Stepwise redesign of a nanobody against an HPr domain-containing protein

The target is an HPr domain-containing protein from Paenibacillaceae. The surface the nanobody covers is mostly helical: a strip of small and medium nonpolar side chains, with two aspartates set among them and a phenylalanine on a neighboring loop. A binder here has to fit closely against the nonpolar strip and also satisfy the two acids.

Target sequence: MSGIGTKEIIDINRTASGFESSIVLHAGGRCIDVKSILGLTVTLVRDECYTLEIHGPDEVDAAVALLDAFAAAGLRVRMK

Starting nanobody: EVQLVESGGGLVQAGGSLRLSCVASGITSSLKYAAWYRQPPGNERDWVATIGIVSTLYADSVKGRFTVSRDNAKNTLYLQMNSLEPEDTATYYCWDFKRKIWGQGTLVTVSS

This is the structural model for those sequences.
Amino acid sequence: MSGIGTKEIIDINRTASGFESSIVLHAGGRCIDVKSILGLTVTLVRDECYTLEIHGPDEVDAAVALLDAFAAAGLRVRMK
Amino acid sequence: EVQLVESGGGLVQAGGSLRLSCVASGITSSLKYAAWYRQPPGNERDWVATIGIVSTLYADSVKGRFTVSRDNAKNTLYLQMNSLEPEDTATYYCWDFKRKIWGQGTLVTVSS
């Protein structure tokens, strides 16, 4: 199984929760609020590329932090 | 306790280069999540570049001319500025966006 574990999901969620900006992950046809731990319960696989959408007053700082957090979890994401 | 101190600003002619430094002091050693912002005279603070552990983003206006880097052993963030233009004139600030700490700023003046 090429998905990610609970620790990685928690680390991503904690990173997102430190920013004021809205942070949404597009996974297929789904929009996932990265600040919602329940929203992140979906299985994300390492061989897919997902899209991050970030809007808010700290959006550029959030973008760098989230790109790092997803990369540390072995996930490929790109900015919308 | 954590402080950020910028240096390396000064007067430079258009087309020139400068390297800014931002030294972090305090109990936390690494500037893992940091940014450069600048405030042109009489204007709002503008984003320049942000660096994380593996990711780096640049404002379009500085892409290809500015490079952000980090020396973890020295707790120092760098901004290499090449091909400077008068529009780059500003006070440049280091920002630790995890700790929410600003530096004091260093003035860069680019003459034509």
């Amino acid at each position: 199984m090429s998905g990610i574990g609970t620790k990685e999901i928690i680390d991503i969620n904690r990173t997102a929760s430190g920013f004021e900006s809205s942070i949404v992950l597009h996974a297929g046809g789904r929009c996932i609020d990265v600040k919602s731990i329940l929203g992140l319960t979906v299985t994300l696989v390492r061989d897919e590329c997902y899209t991050l959408e970030i809007h808010g007053p700290d959006e550029v700082d959030a973008a760098v932090a989230l790109l790092d957090a997803f990369a540390a979890a072995g996930l490929r994401v790109r900015m919308k | 306790e954590v402080q950020l101190v910028e240096s390396g600003g000064g007067l430079v002619q258009a087309g020139g280069s400068l390297r800014l430094s931002c030294v972090a002091s305090g109990i936390t050693s690494s500037l893992k999540y940091a940014a450069w912002y600048r405030q042109p005279p009489g204007n709002e603070r503008d984003w320049v570049a942000t660096i994380g552990i593996v990711s780096t983003l640049y404002a379009d206006s500085v892409k290809g001319r500015f490079t952000v880097s980090r020396d973890n052993a020295k707790n120092t963030l760098y901004l290499q500025m090449n091909s400077l233009e008068p529009e780059d004139t500003a006070t440049y600030y280091c920002w630790d966006f995890k700790r929410k700490i600003w530096g004091q700023g260093t003035l860069v003046t680019v003459s034509s």

Residues are numbered sequentially along each chain as shown. Every call on binding below rests on a computed interface prediction, and the structures are models too; nothing was measured.

In the starting model, the second hypervariable loop (CDR2) did much of the work. Its residues lay along the target's Val64 and Asp68, and Thr50 reached Asp61. Tyr33 of CDR1 sat on Ala65 and Asp68, while Trp95 and Phe97 of CDR3 covered Asp61 and Phe19. This design was the first running best, and each mutant was compared with the running best of its moment.

1. The first mutant changed threonine 50 to tryptophan. Thr50, in CDR2, hydrogen-bonded to the target's Asp61 and lay against Asp61 and Val64. The way I see it, threonine 50 to tryptophan was a predicted loss for binding, and the starting design stayed the running best. The mutant was not placed with confidence, so no new contacts can be read. Tryptophan is far larger than threonine, and it was probably too bulky for this spot.

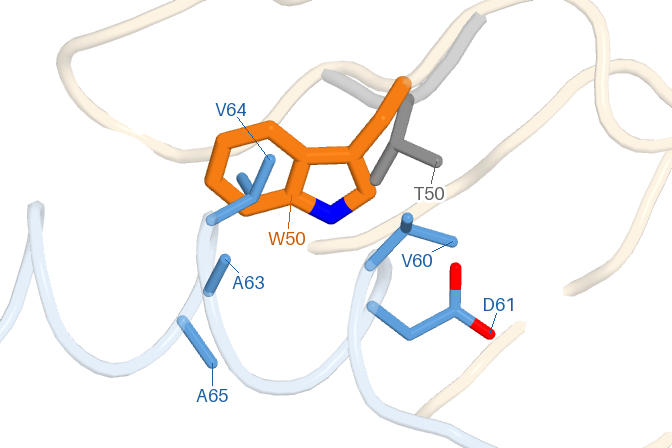
Close-up of threonine 50 to tryptophan, with the mutant laid onto the starting design's pose; the old side chain is gray, the new one orange, and target residues Val60, Asp61, Ala63, Val64 and Ala65 are blue. Only one of the repeated predictions is pictured each time, with dashes for its possible hydrogen bonds; the discussion ignores those that don't recur across predictions.

2. Next came glycine 52 to arginine, also in CDR2. Gly52 has no side chain and made only slight contact with the target's Val64 and Asp68. The Arg52 variant was likely, by the prediction, to bind the target less avidly than the running best, which was kept. Its position on the target could not be modelled reliably. Arginine's positive charge might have been expected to suit Asp68, so the likelier problem is the bulk of a long side chain where there had been none.

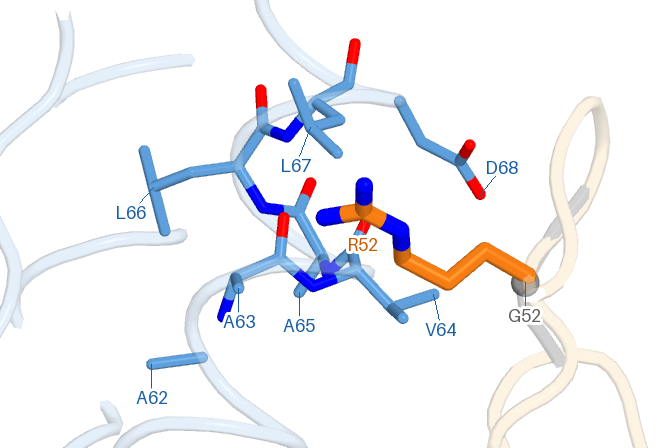
Close-up of glycine 52 to arginine, with the mutant laid onto the starting design's pose, near target residues Val64, Leu67 and Asp68.

3. The third mutant took valine 54 to asparagine. Val54, in CDR2, packed on the target's Asp68 and hydrogen-bonded to it through its backbone. Predicted affinity for the target following valine 54 to asparagine, with the running best as reference, was maintained, and the running best did not change. In the model, Asn54 held no lasting contact. Ser55 and Leu57 both lost their packing on Val64, and Ser55 lost its side-chain hydrogen bond to Asp68, while Tyr33 gained packing on Val64. So many lost contacts would suggest a weaker binder, and the model does not explain why the prediction held level.

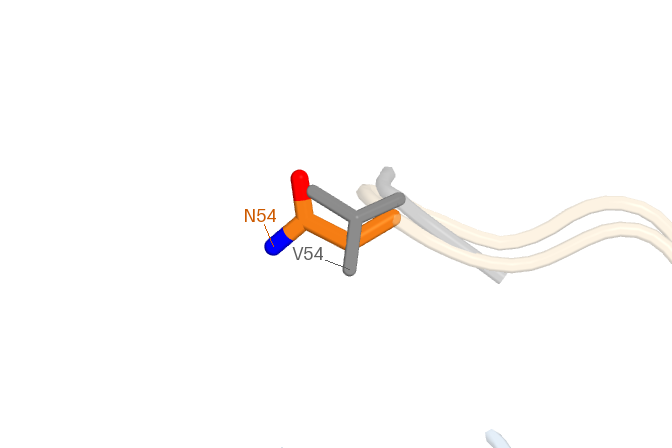
Close-up of valine 54 to asparagine, with the old binder laid onto the new pose; no target residue is close enough to be drawn.

4. Leucine 57 to aspartate followed. Leu57, at the far end of CDR2, packed on the target's Val64. The predicted binding outcome for leucine 57 to aspartate, with the running best as the point of comparison, was a loss, and the mutation was dropped. The model gave no dependable placement for Asp57. A charged side chain is a poor partner for a nonpolar valine, which probably counted against it.

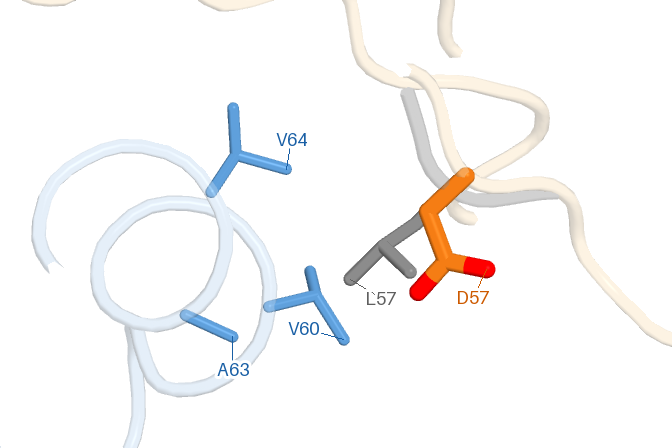
Close-up of leucine 57 to aspartate, with the mutant laid onto the starting design's pose, near target residues Val60, Ala63 and Val64.

5. In CDR3, tryptophan 95 was changed to tyrosine. Trp95 hydrogen-bonded to the target's Asp61. Following tryptophan 95 to tyrosine, the target was predicted to be bound worse than by the running best, which stood. No trustworthy pose came out for the mutant. Tyrosine is aromatic and can also hydrogen-bond, so the smaller size of its ring system may be what mattered.

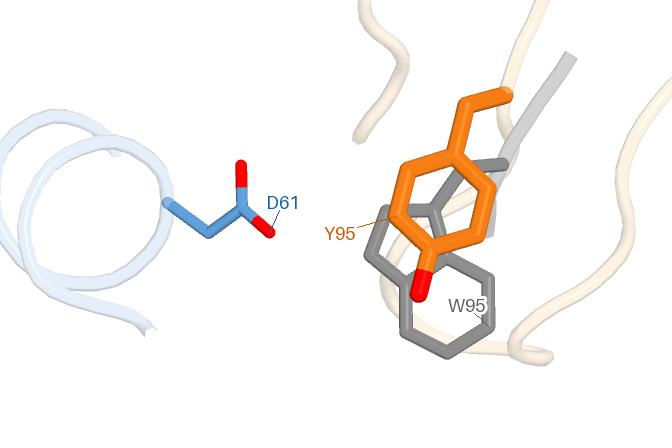
Close-up of tryptophan 95 to tyrosine, with target residue Asp61.

6. The sixth mutant changed serine 55 to alanine. Ser55, in CDR2, packed on the target's Val64 and hydrogen-bonded to Asp68 through both its backbone and its side chain. Variant alanine 55 on the binder: predicted affinity matched to the running best, which was retained. Ala55 kept the backbone hydrogen bond and the packing on Val64, and added packing on Leu67. It lost the side-chain hydrogen bond, and the extra nonpolar contact may have made up for that.

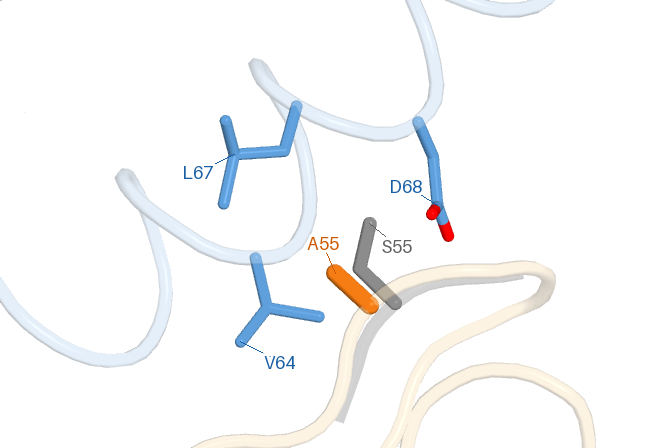
Close-up of serine 55 to alanine, with target residues Val64, Leu67 and Asp68.

7. Position 54 was then tried with valine 54 to glutamate. As before, Val54 packed on the target's Asp68 and hydrogen-bonded to it through the backbone. The way I see it, valine 54 to glutamate was a predicted loss for binding, and it was not carried forward. The modelled complex was too uncertain to show contacts for Glu54. Glutamate puts a negative charge beside a negative aspartate, and repulsion is the likely reason; the neutral asparagine tried earlier at this position carried no such penalty.

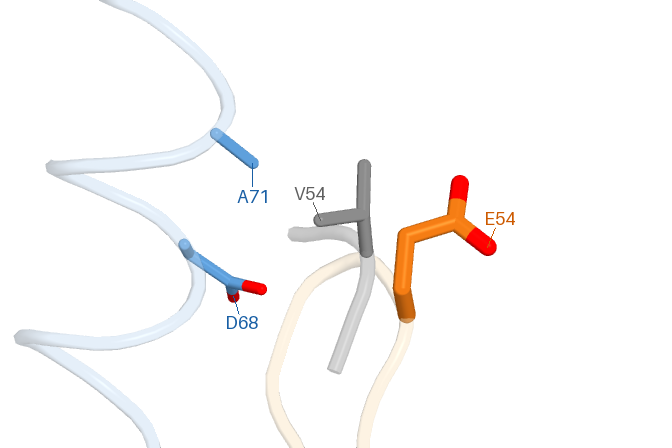
Close-up of valine 54 to glutamate, with target residues Asp68 and Ala71.

8. Isoleucine 53 to valine was a small trim in CDR2. Ile53 hydrogen-bonded to the target's Asp68 through its backbone. The Val53 variant was likely, by the prediction, to bind the target about as well as the running best, and the running best was left alone. Val53 made the same backbone hydrogen bond. Since that contact does not depend directly on the side chain, losing one carbon probably mattered little.

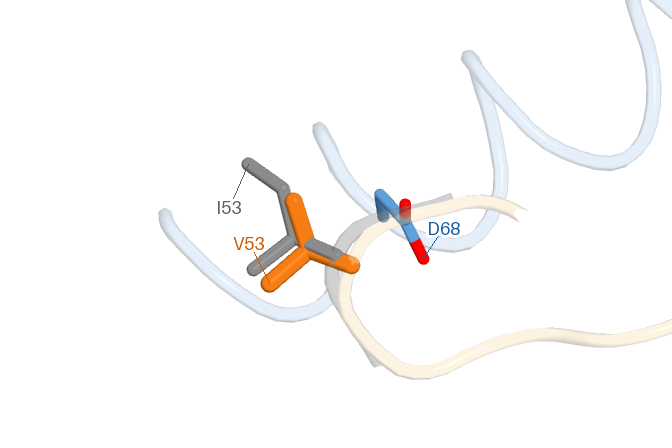
Close-up of isoleucine 53 to valine, with target residue Asp68.

9. The ninth mutant changed serine 55 to threonine. Ser55 still had its packing on the target's Val64 and its two kinds of hydrogen bond to Asp68. Predicted affinity for the target following serine 55 to threonine, with the running best as reference, increased, and this mutant became the new running best. Thr55 kept all of the serine's contacts and added packing on Leu67. Threonine is serine with one more methyl group, so it probably gained nonpolar contact without giving up the hydroxyl.

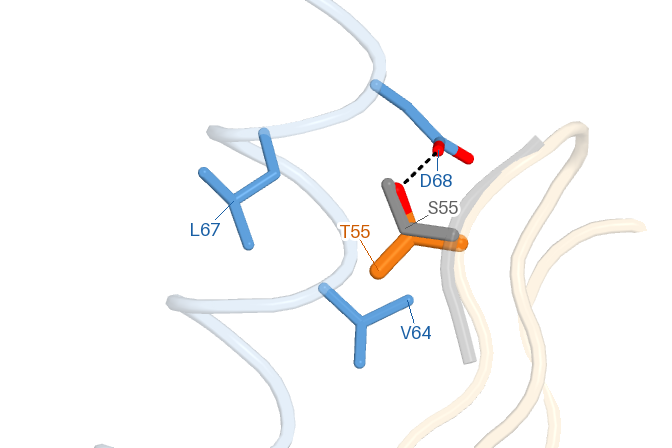
Close-up of serine 55 to threonine, with target residues Val64, Leu67 and Asp68.

10. With Thr55 in place, tyrosine 33 was changed to asparagine. Tyr33, in CDR1, packed on the target's Ala65 and Asp68. The predicted binding outcome for tyrosine 33 to asparagine, with the running best as the point of comparison, was a wash, and Tyr33 stayed. Asn33 had no lasting contact with the target in the model. Why losing an aromatic contact should cost nothing is not something the contacts explain.

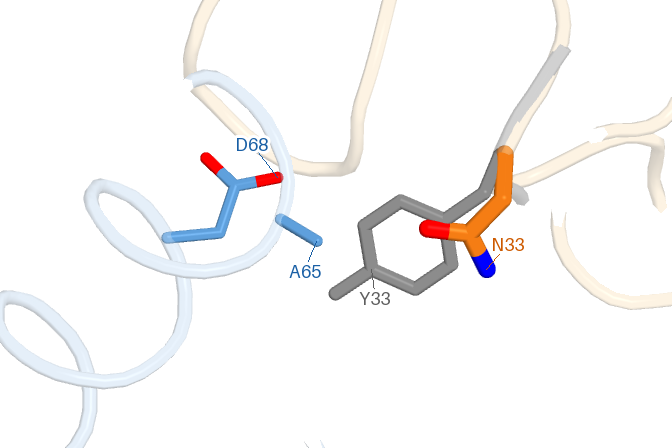
Close-up of tyrosine 33 to asparagine, with target residues Ala65 and Asp68.

11. Threonine 55 to leucine came next. Thr55 packed on the target's Val64 and Leu67 and hydrogen-bonded to Asp68 through backbone and side chain. Following threonine 55 to leucine, the target was predicted to be bound far worse than by the running best, so Thr55 was kept. No contacts can be assigned to Leu55, because its pose was unreliable. Leucine lacks the hydroxyl, but so did the alanine that held level here, so leucine's greater bulk is the likelier culprit.

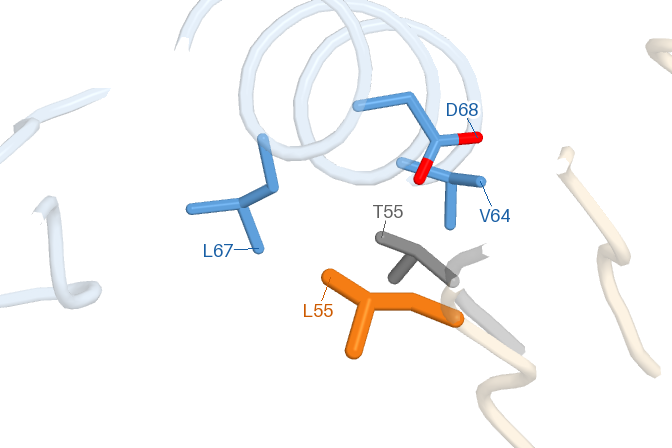
Close-up of threonine 55 to leucine, with target residues Val64, Leu67 and Asp68.

12. The twelfth mutant changed leucine 57 to valine. Leu57 packed on the target's Val64. Variant valine 57 on the binder: predicted affinity strongly decreased relative to the running best, and Leu57 remained. The model did not settle on a credible placement. Valine is nonpolar but shorter, so it may not have filled the space against Val64, though that alone hardly accounts for so large a drop.

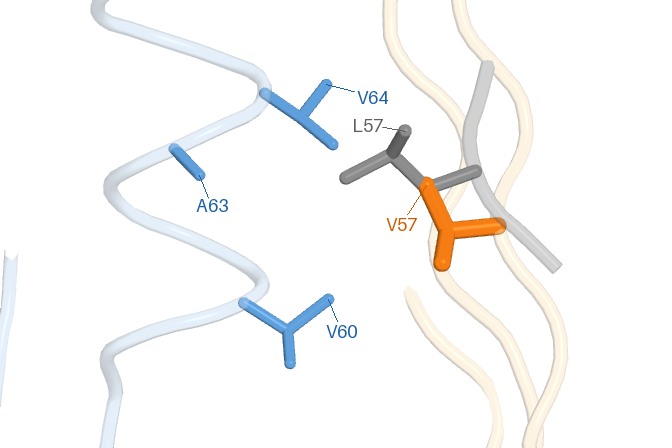
Close-up of leucine 57 to valine, with target residues Val60, Ala63 and Val64.

13. Position 33 was revisited with tyrosine 33 to tryptophan. Tyr33 packed on the target's Ala65 and Asp68. The way I see it, tyrosine 33 to tryptophan was a predicted gain for binding, and it became the new running best, now carrying Trp33 and Thr55. Trp33 kept both contacts, reached Thr15 and hydrogen-bonded to Asp68. Ile53 gained packing on Asp68 and Val54 on Leu67, while Thr55 lost its hydrogen bonds to Asp68. The larger aromatic surface probably outweighed that loss.

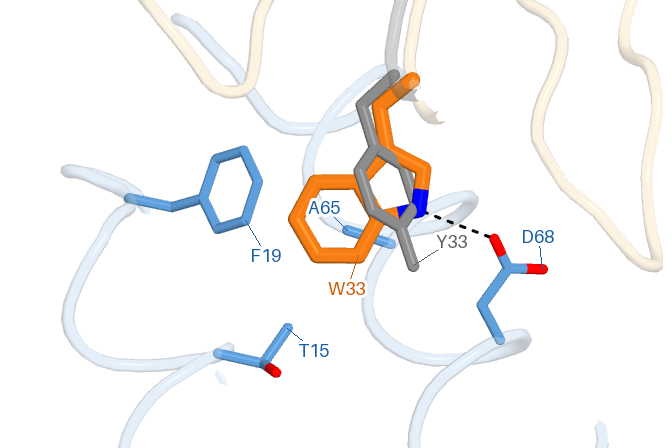
Close-up of tyrosine 33 to tryptophan, with target residues Thr15, Phe19, Ala65 and Asp68.

14. On that background, threonine 50 was changed to histidine. Thr50 hydrogen-bonded to the target's Asp61 and packed on Val64. The His50 variant was likely, by the prediction, to bind the target more avidly than the running best, and it took over that place. His50 kept the hydrogen bond and packed on Val60, Asp61 and Val64. Tyr37 gained a hydrogen bond to Asp61 and Thr55 recovered both of its bonds to Asp68, while Val54 lost Leu67. Histidine is polar, larger than threonine and smaller than tryptophan, which probably let it cover more surface while still serving the acid.

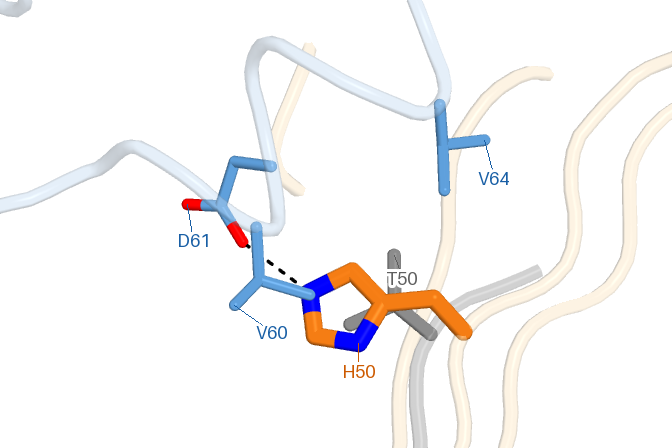
Close-up of threonine 50 to histidine, with target residues Val60, Asp61 and Val64.

15. Lysine 98 to isoleucine moved the search back to CDR3. Lys98 had no steady contact with the target. Predicted affinity for the target following lysine 98 to isoleucine, with the running best as reference, decreased sharply, and Lys98 was kept. Ile98 did pack on the target's Phe19, but Trp33 left Phe19, packing on Asp68 and Ala69 and hydrogen-bonding to the backbone of Ala65. Tyr37 lost its hydrogen bond to Asp61, and Trp47 its packing on Val60. The new nonpolar contact may have come at its neighbors' expense, though the size of the drop is not fully explained.

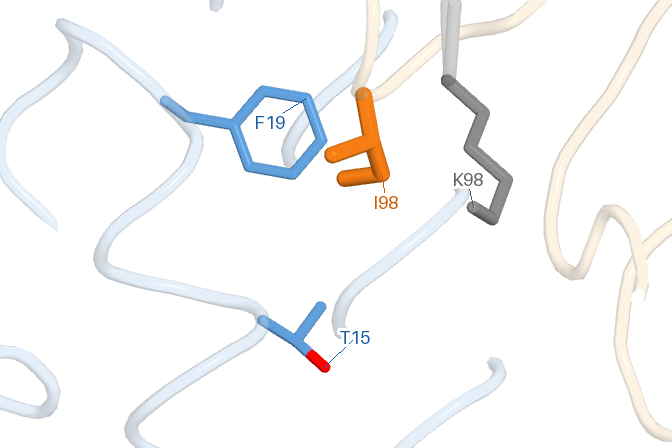
Close-up of lysine 98 to isoleucine, with target residues Thr15 and Phe19.

16. Isoleucine 53 to leucine was tried next. Ile53 now packed on the target's Asp68 as well as hydrogen-bonding to it through the backbone. The predicted binding outcome for isoleucine 53 to leucine, with the running best as the point of comparison, was a wash, and Ile53 stayed. Leu53 kept both contacts. Val54 gained packing on Ala71, but Thr55 lost its hydrogen bonds to Asp68. Leucine and isoleucine are equal in size and both nonpolar, which probably explains the similar result.

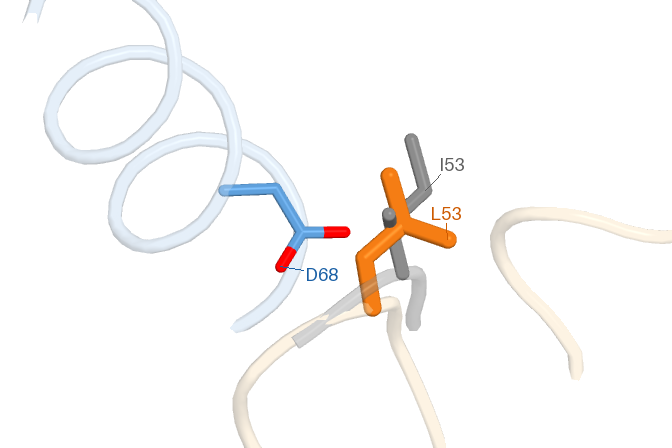
Close-up of isoleucine 53 to leucine, with target residue Asp68.

17. The seventeenth mutant changed tryptophan 95 to lysine. Trp95 hydrogen-bonded to the target's Asp61. Following tryptophan 95 to lysine, the target was predicted to be bound far worse than by the running best, which was unchanged. Lys95 could not be positioned with any certainty. Its positive charge might have been expected to suit Asp61, so the loss of the large aromatic ring system probably mattered more.

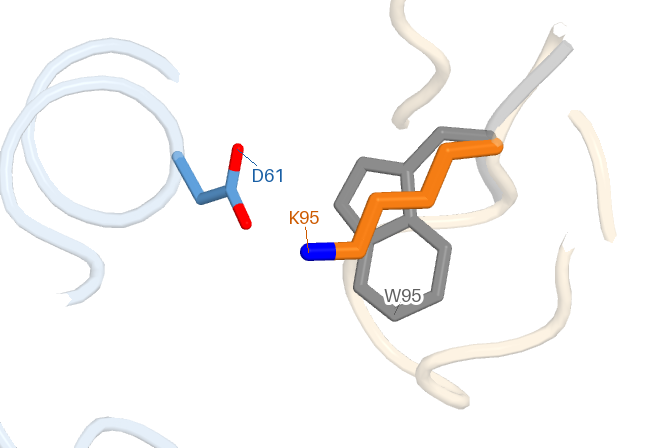
Close-up of tryptophan 95 to lysine, with the mutant laid onto the running best's pose, near target residue Asp61.

The overall best was therefore the mutant from the fourteenth round, which differs from the start by tryptophan 33, histidine 50 and threonine 55. It was predicted to bind far better than the starting design, with a confidently modelled interface.

Final nanobody: EVQLVESGGGLVQAGGSLRLSCVASGITSSLKWAAWYRQPPGNERDWVAHIGIVTTLYADSVKGRFTVSRDNAKNTLYLQMNSLEPEDTATYYCWDFKRKIWGQGTLVTVSS

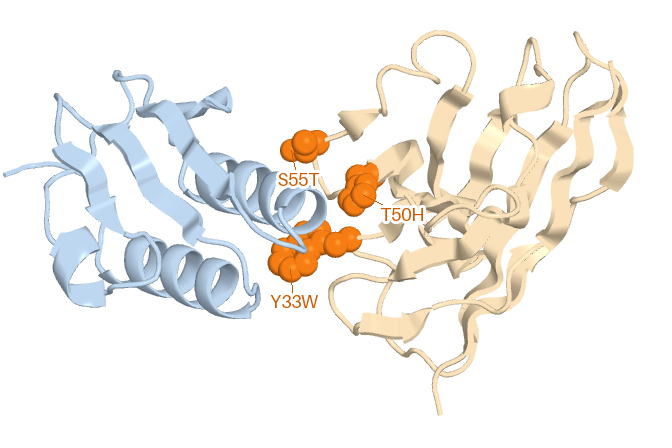
The whole final complex, with the target in pale blue, the binder in pale orange, and the side chains that differ from the start shown as orange spheres.

What this target seems to want is close nonpolar packing on Val64 and its neighbors, combined with hydrogen bonds to Asp61 and Asp68. The predictions favor a large aromatic at position 33, where tryptophan did better than tyrosine, although asparagine cost nothing against tyrosine. At position 50 they favor a mid-sized polar side chain that can reach Asp61, with histidine ahead of threonine and tryptophan apparently too large. Position 55 favors threonine, small and with a hydroxyl; serine and alanine were level with each other, and leucine was much worse.

Leucine at 57 and tryptophan at 95 are best left alone, since both replacements tried at each were predicted to weaken binding. Position 53 tolerates isoleucine, valine or leucine. Position 54 accepts valine or asparagine, but a negative charge facing Asp68 is best avoided. Bulk at glycine 52 also looks unwise, and lysine 98 is worth keeping even though its role is unclear. Tyr37, Trp47 and Phe97 contact the target in the final model but were never varied, so their importance remains an open question.